User: The surface this nanobody covers on the Leviviricetes coat protein is a patch of strands and neighbouring loops.

Target sequence: MFADPQVVTINTVANSMPRVMTGNLTSSYSLADRTLQLNISSQITNAGRVRHTVELVKKKVAADPVTAINDTVQTTYRFIIDREGYGFTVTDVQNDVAGLVAWLSSANVAKLYGTES

Starting nanobody: QVKLEESGGGLVQAGGSLRLSCAASGSLSNVVLMGWFRQAPGKEREFVADIILFNGKTYYADSVKGRFTIYRDNYKNTVYLQMNSLKPEDTAVYYCNALSYPNSRDYWGQGTQVTVSS

Modelled complex:
């Protein structure tokens, strides 16, 4: 079971999110001010594959550039491990994830933001 | 969808008390967190109090700790904010909020005005 609370540090600020929901293979964590949620889930699909999903949802108020009206906007950062039920060990997955996390450097994120592929 | 209706706002003298109510209706099985926010003129909306529905734990902004109490009535799907020892700086429109899962969507009421005169 994942700990309560979950902490995600963004730009040196630690965000401690209490658990707000727990269910079968799922849990959700949120800041009190609603600006950050962390959702953790797993499911076994029809073909016997296993999907692990982690979502970080960040919300803020921003002015619509067309209407000038303030509204709540959100960005979701979603990470999915979609694997067979066998073949890839936990060590294999750990090593593969470490590689992808390292590739998501500030420079590569900036290229993604600019819609490069 | 979730619909929230606030009530109980009004005018009160400093040191007085009010109780706000937030009645929730609609698709409530996905609601995981309910709470209160407030917005004074010219300021950003700020957190006041929360209750986590599955375990009943509560959280408060520092500015209201010891004076405000959030609680719920499970039978009526209603969350209350008991506000005691009110101060002029508590003057604001108070909004009820519900957070749903898995879509992480916020639902807001239309707000209720609380005015604290000195």

How do the two meet?

Advisor: The structures and all effects on binding here are model predictions, with no assay behind them. The binder's Leu33, Phe37, Asp50, Asn97, Leu99 and Asp106 surround Arg34 in a target loop, while its Phe47 lies against target Ala32 and Asp33. CDR1 and CDR2 cover the target's Pro18 to Thr22, and CDR3 crosses the strands bearing target Ser28, Gln37, Asn39, Val57 and Lys59. Each candidate changes the binder and is compared with the parent, the best design so far.

User: What does Ser104 to Gln do in CDR3?

Advisor: It makes a far poorer predicted binder. Ser104 rests against target Val57, hydrogen-bonds to target Asn39 and makes a backbone hydrogen bond with target Lys59. The candidate has no reliable placement, so crowding by the longer glutamine is only a guess.

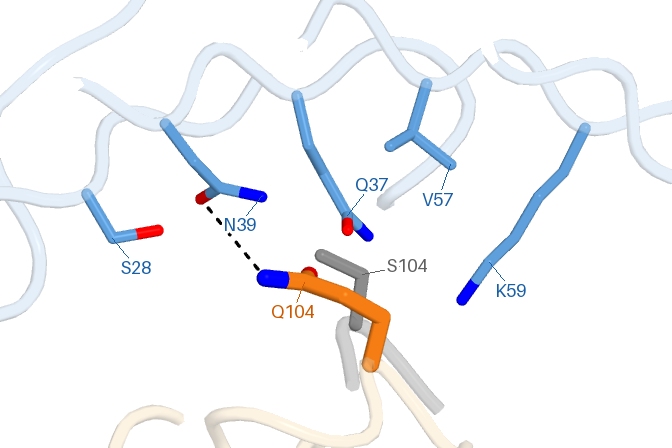
Ser104 to Gln, with the old side chain gray, the new one orange and target residues, including Asn39, Val57 and Lys59, blue. Each close-up shows one of several predicted models, with close polar atoms joined by dashes; only those that persist from model to model count as bonds in the text.

User: And Ile52 to Met in CDR2?

Advisor: That comes out far behind in the prediction. Ile52 makes a hydrophobic contact with target Val20. Methionine is also nonpolar but is longer and more flexible, and with it the binding geometry becomes uncertain.

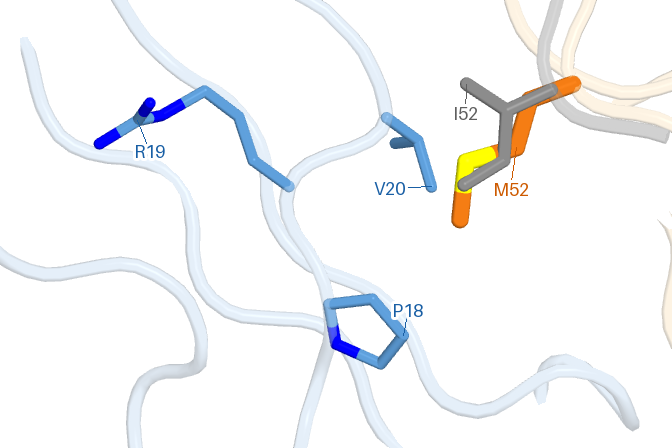
Ile52 to Met beside target Pro18, Arg19 and Val20.

User: How about Pro102 to Arg in CDR3?

Advisor: It is expected to hurt. Pro102 only grazes target Asn39 and Glu55, and the arginine candidate cannot be placed with confidence. Such light contacts explain little, though proline's rigidity may help shape the loop.

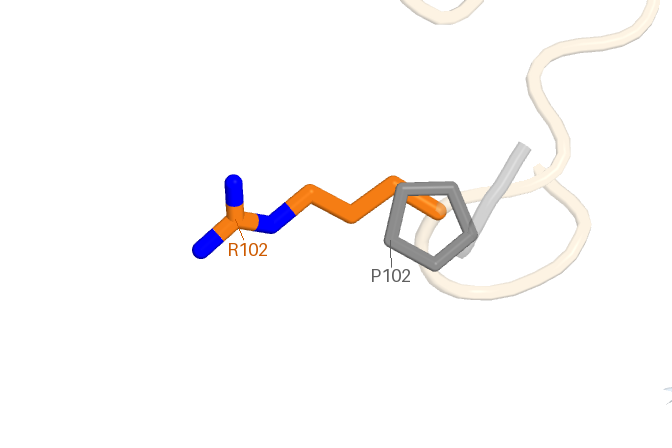
Pro102 to Arg, with no target residue near enough to draw.

User: What happens with Val32 to Phe in CDR1?

Advisor: The calculation strongly disfavors it. Val32 nestles against target Val20 and Met21, where an aromatic ring may be too bulky. No dependable arrangement emerges to confirm that.

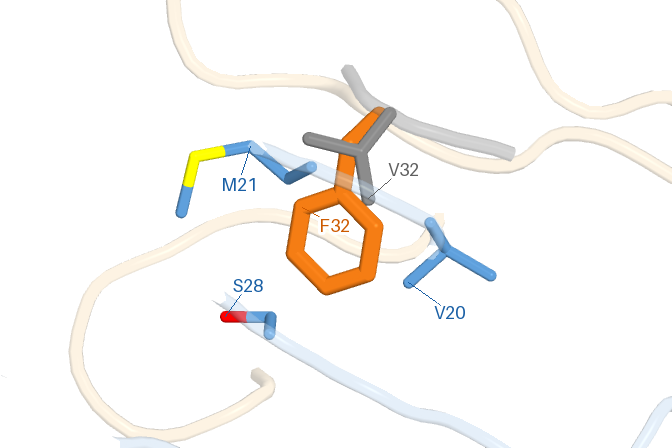
Val32 to Phe near target Val20, Met21 and Ser28.

User: And Asp106 to Trp in CDR3?

Advisor: This candidate is far inferior by the score. Asp106 forms salt bridges with target Arg34 and Lys59, which a large neutral ring cannot do. That is a plausible cause, although the new complex is too uncertain to read.

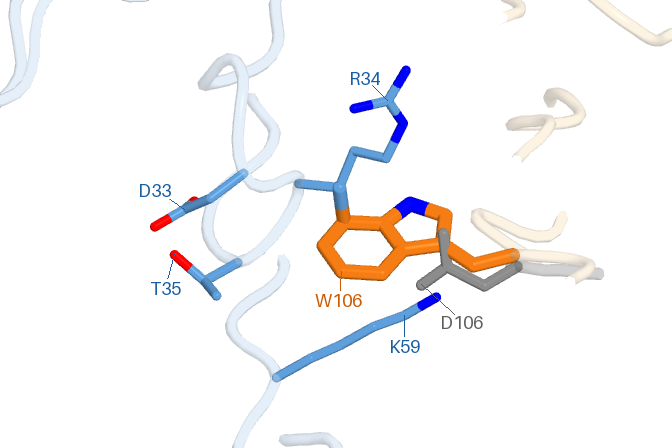
Asp106 to Trp with target Asp33, Arg34 and Lys59.

User: What about Ser104 to Asp?

Advisor: It is expected to hurt badly. An acid near target Lys59 might seem attractive, but serine's hydrogen bonds and its contact with target Val57 give way to an unresolved interface.

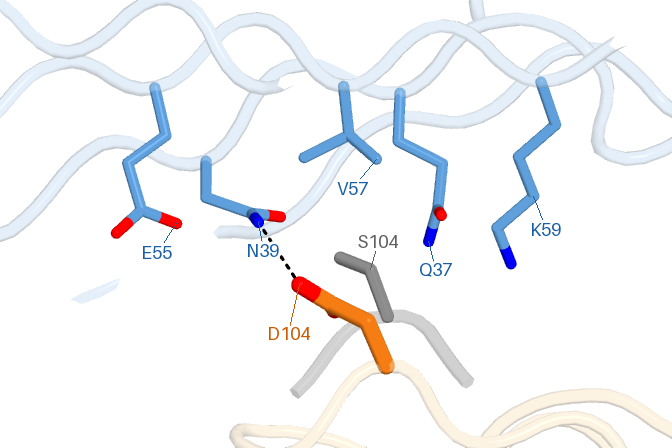
Ser104 to Asp among target Asn39, Glu55, Val57 and Lys59.

User: And Ser104 to Pro?

Advisor: The prediction puts it far behind, with no trustworthy fit. Proline lacks serine's hydroxyl and restricts the backbone, which might disturb the bonds to target Asn39 and Lys59. Together, the changes here suggest a site suited to a small side chain on an unconstrained backbone.

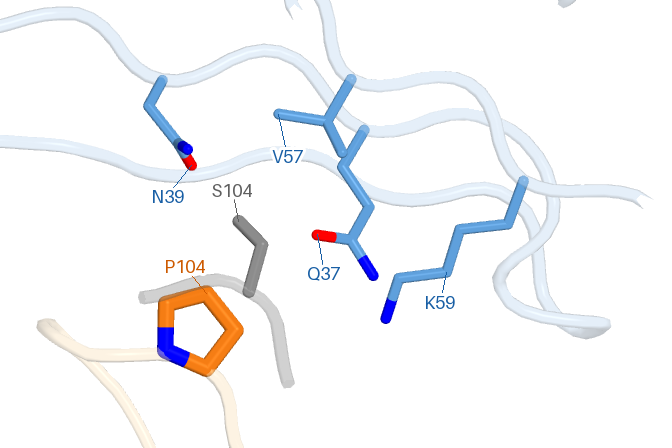
Ser104 to Pro facing target Asn39, Val57 and Lys59.

User: How does Ile52 to Leu fare?

Advisor: It gives a much poorer predicted binder, whose position on the target is unclear. Leucine matches isoleucine in size but branches farther from the backbone. Given the methionine result, the contact with target Val20 seems to depend on shape as well as hydrophobicity.

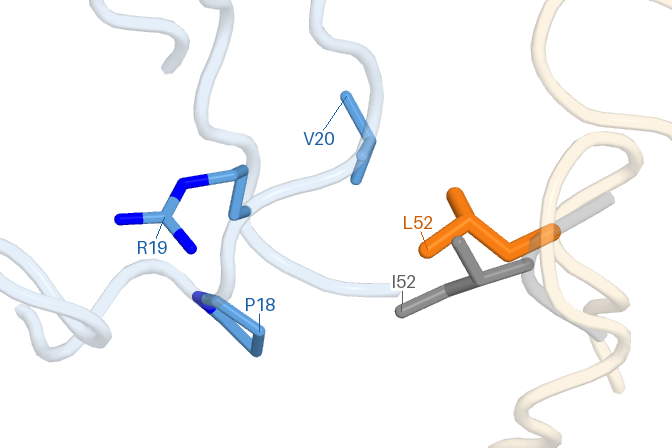
Ile52 to Leu beside target Pro18, Arg19 and Val20.

User: What does Tyr101 to Met do in CDR3?

Advisor: It comes out far ahead in the prediction and becomes the parent. Tyrosine lies against target Met21, Ser28 and Asn39 and hydrogen-bonds to target Thr26, whereas methionine settles against target Ser28 and Gln37. Binder Pro102 gains a backbone hydrogen bond to target Asn39 as binder Ser104 loses its bond there. Binder Asp106 keeps its salt bridges but fits less closely against target Arg34. The slimmer side chain may let CDR3 sit better on the strands.

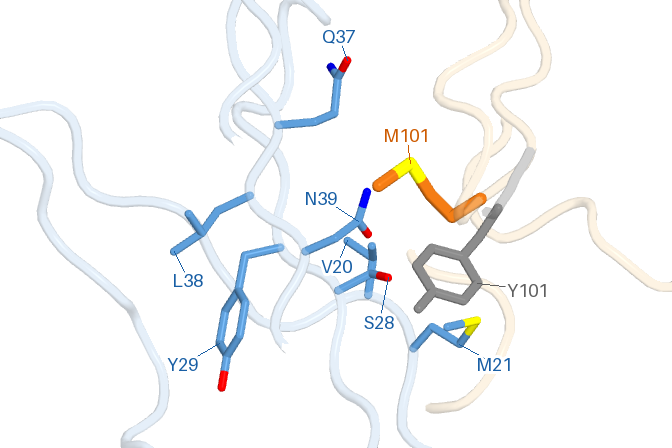
Tyr101 to Met over target Met21, Ser28, Gln37 and Asn39.

User: And Gly35 to Asn in CDR1?

Advisor: That is heavily disfavored by the calculation. Gly35 only brushes target Arg34, and the candidate finds no convincing orientation. There may be little room for a side chain here.

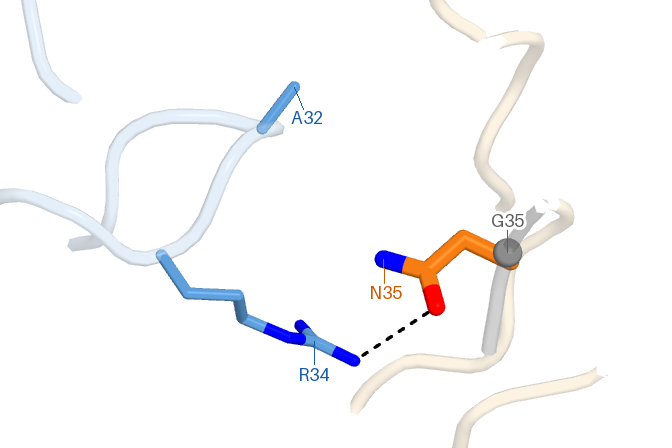
Gly35 to Asn near target Ala32 and Arg34.

User: What about Leu33 to Ala, also in CDR1?

Advisor: It is expected to help, and it is carried forward. Leucine presses against target Val20 and Arg34, while alanine keeps only a faint touch on the arginine. The contacts do not explain the gain.

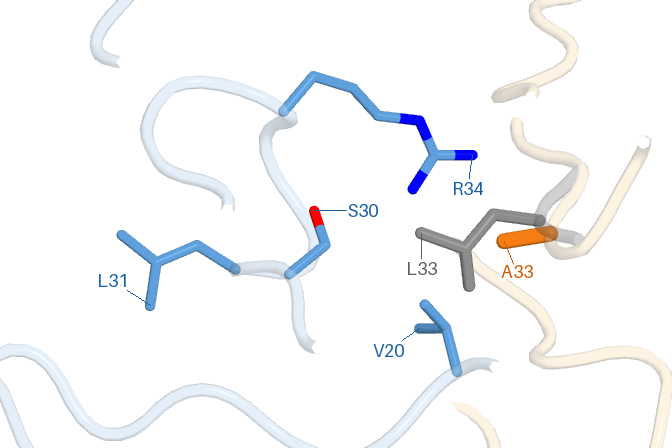
Leu33 to Ala with target Val20, Ser30 and Arg34.

User: What if Ala33 to Met, Asp50 to Thr and Arg105 to Lys come together?

Advisor: The candidate is a better predicted binder and is the new parent. Met33 reaches target Val20, Ser30 and Arg34. In CDR2, Thr50 stays against target Ala32 and replaces the salt bridge to target Arg34 with a hydrogen bond. Lys105 in CDR3, like the arginine before it, hardly meets target Lys59. Elsewhere, binder Ile52 gains contact with target Pro18 and binder Pro102 with target Met21, while binder Phe54 leaves target Arg19. No single change can take the credit.

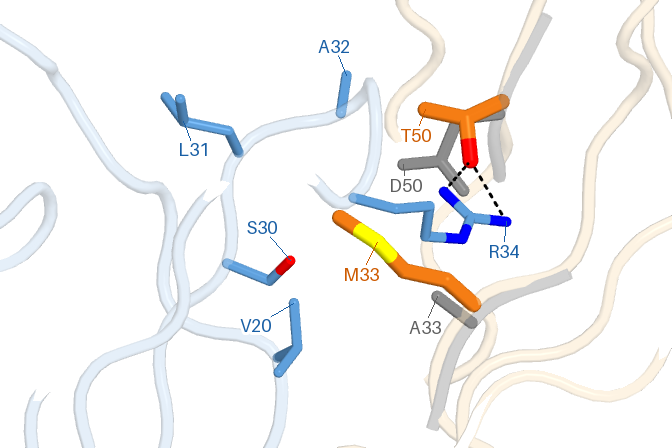
Ala33 to Met and Asp50 to Thr around target Val20, Ser30, Ala32 and Arg34.

User: And Ile52 to His, Asn97 to Trp and Ser104 to Asp?

Advisor: Together they fall far behind in the prediction. They replace the residue touching target Pro18 and Val20, a CDR3 hydrogen-bond partner of target Arg34, and the serine beside target Val57. The new contacts cannot be established, nor the blame divided, though Asp104 alone is already strongly disfavored in the starting design.

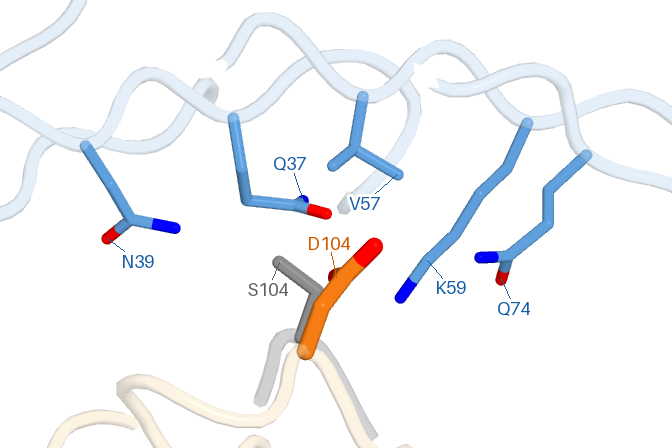
Ser104 to Asp, with the candidate laid onto the parent's pose, near target Asn39, Val57 and Lys59.

User: How does Thr50 to Ile fare?

Advisor: By the score it is far inferior. Isoleucine keeps the contact with target Ala32 but has no hydroxyl to hydrogen-bond with target Arg34. Since aspartate and threonine both engage that arginine, a polar partner probably matters here. Binder Met33 also loses target Ser30, and binder Pro102 loses target Met21.

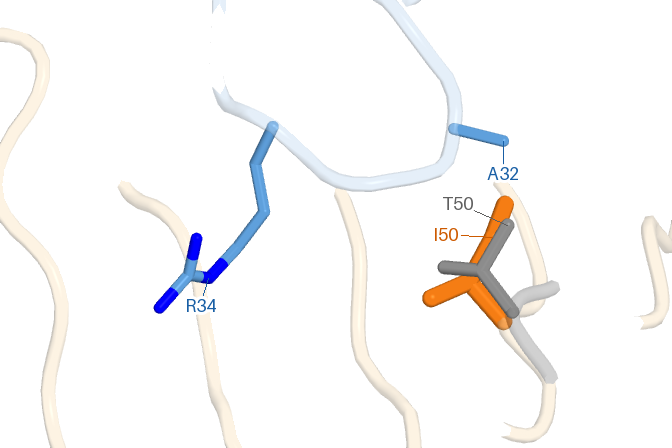
Thr50 to Ile beside target Ala32 and Arg34.

User: What about Tyr59 to Val, Met101 to Trp and Ser104 to Asn?

Advisor: This set is expected to hurt greatly. In CDR2, Val59 keeps tyrosine's contact with target Ala32 but not with target Pro18. Trp101 stays on target Ser28 and trades target Gln37 for Met21. Asn104 retains the backbone bond to target Lys59 and hydrogen-bonds to target Gln37, but leaves target Val57. Lost packing may outweigh the gains, though the effects cannot be separated.

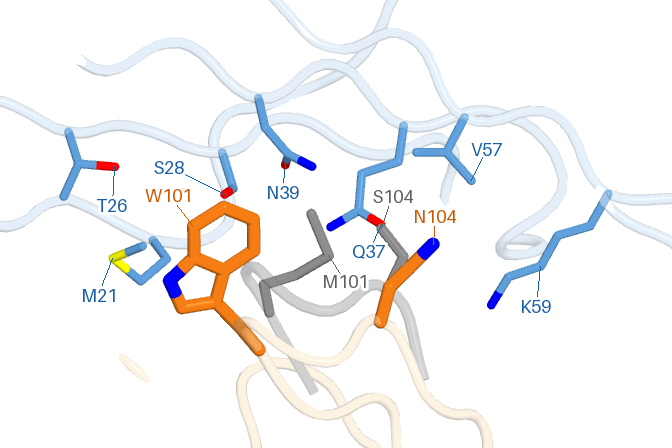
Met101 to Trp and Ser104 to Asn across target Met21, Ser28, Gln37, Val57 and Lys59.

User: And Met34 to Gln, Asn97 to Glu and Pro102 to Tyr?

Advisor: The result is a far poorer predicted binder. Position 34 in the binder's CDR1 only skims target Arg34 either way, while Glu97 turns a hydrogen bond with that arginine into a salt bridge. Tyr102 makes no lasting contact, giving up proline's touch on target Met21 and its backbone bond to target Asn39. Binder Met101 also loses target Gln37. The added salt bridge does not rescue the combination.

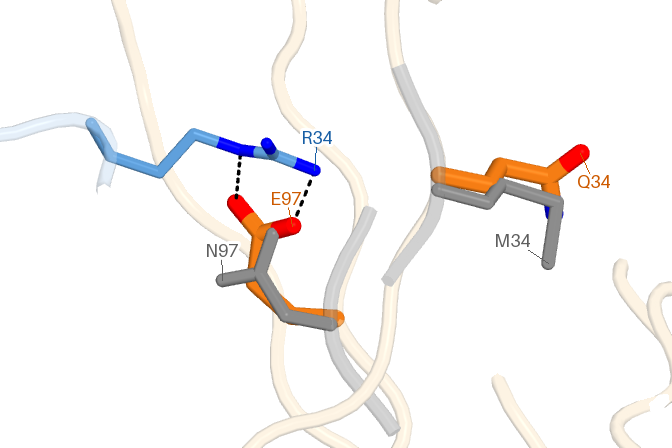
Asn97 to Glu and Met34 to Gln with target Arg34.

User: What does Asn97 to Thr do alone?

Advisor: The calculation disfavors it. Both residues touch and hydrogen-bond to target Arg34, and binder Ala98 even adds a backbone bond to it. However, binder Met33 and Phe37 lose their close fit against that arginine, so a looser enclosure may be the cost.

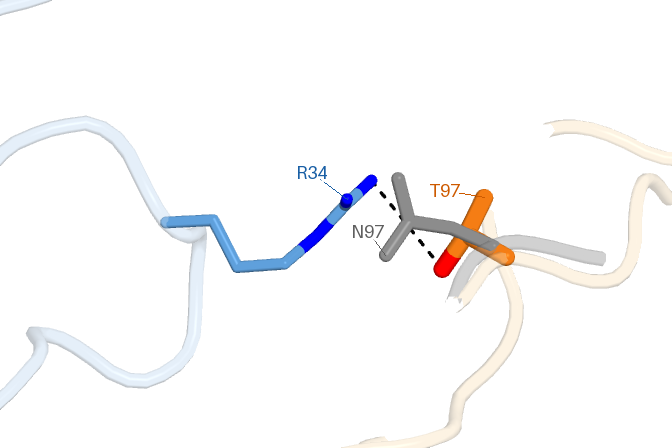
Asn97 to Thr next to target Arg34.

User: How about Met33 to Leu, Asn55 to Asp and Met101 to Tyr?

Advisor: That candidate is inferior by the score. Leu33 keeps target Val20 and Arg34 but misses Ser30, and position 55 in CDR2 has no stable target contact in either form. Tyr101 gives up target Gln37 and resumes its starting contacts, and the hydrogen bond to target Asn39 passes from binder Pro102 back to Ser104. This agrees with the earlier single changes at 33 and 101, without isolating either.

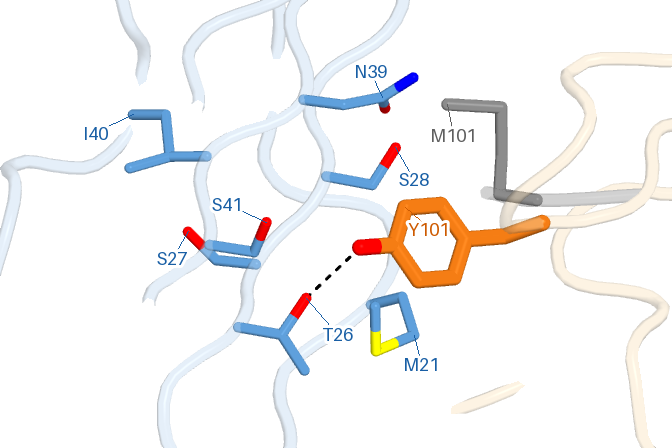
Met101 to Tyr near target Met21, Thr26, Ser28 and Asn39.

User: And Leu99 to Phe in CDR3?

Advisor: It comes out behind in the prediction. Either side chain lies against target Arg34 and Gln37, but the ring may displace its neighbours: binder Met33, Asn97 and Pro102 lose packing with target Ser30, Arg34 and Met21, respectively, although binder Phe54 regains target Arg19.

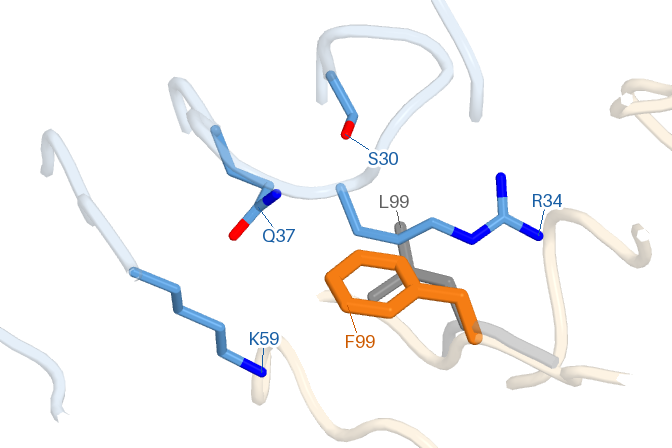
Leu99 to Phe among target Ser30, Arg34, Gln37 and Lys59.

User: Which design is best overall?

Advisor: The one carrying Leu33 to Met, Asp50 to Thr, Tyr101 to Met and Arg105 to Lys. It is a far better predicted binder than the start, and its interface is modelled with confidence.

Final sequence: QVKLEESGGGLVQAGGSLRLSCAASGSLSNVVMMGWFRQAPGKEREFVATIILFNGKTYYADSVKGRFTIYRDNYKNTVYLQMNSLKPEDTAVYYCNALSMPNSKDYWGQGTQVTVSS

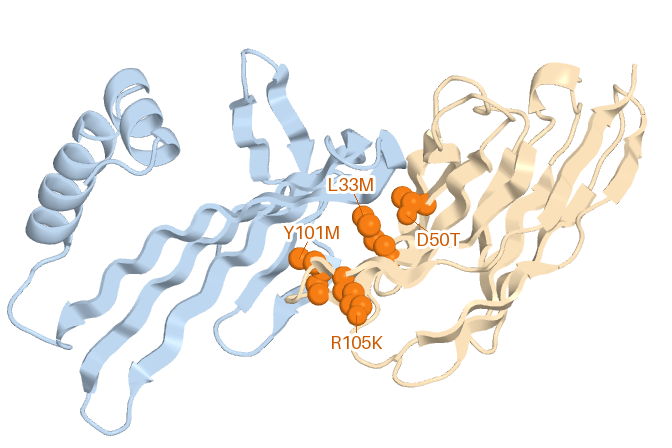
The whole final complex, with the target pale blue, the binder pale orange and the side chains that differ from the start as orange spheres.

User: So what does this target want from a binder?

Advisor: The predictions favor enclosing target Arg34 with both nonpolar and polar groups. The binder's Met33, Phe37 and Leu99 supply the packing, Thr50 and Asn97 the hydrogen bonds, and Asp106 a negative charge that also pairs with target Lys59. Around target Val20, they favor the binder's compact, beta-branched Val32 and Ile52, with the aromatic Phe47, Phe54 and Tyr59 extending the covered surface. Over the strands, they favor a flexible, nonpolar Met101, a rigid Pro102 and a small Ser104 in CDR3, with backbone hydrogen bonds to target Asn39 and Lys59.

In the binder, they argue against added bulk at 32, 35, 99 or 104, tyrosine at 101, a nonpolar residue at 50 and trading the acid at 106 for a large ring. Even conservative changes at 52 and 97 are disfavored, which suggests that shape matters here alongside chemistry.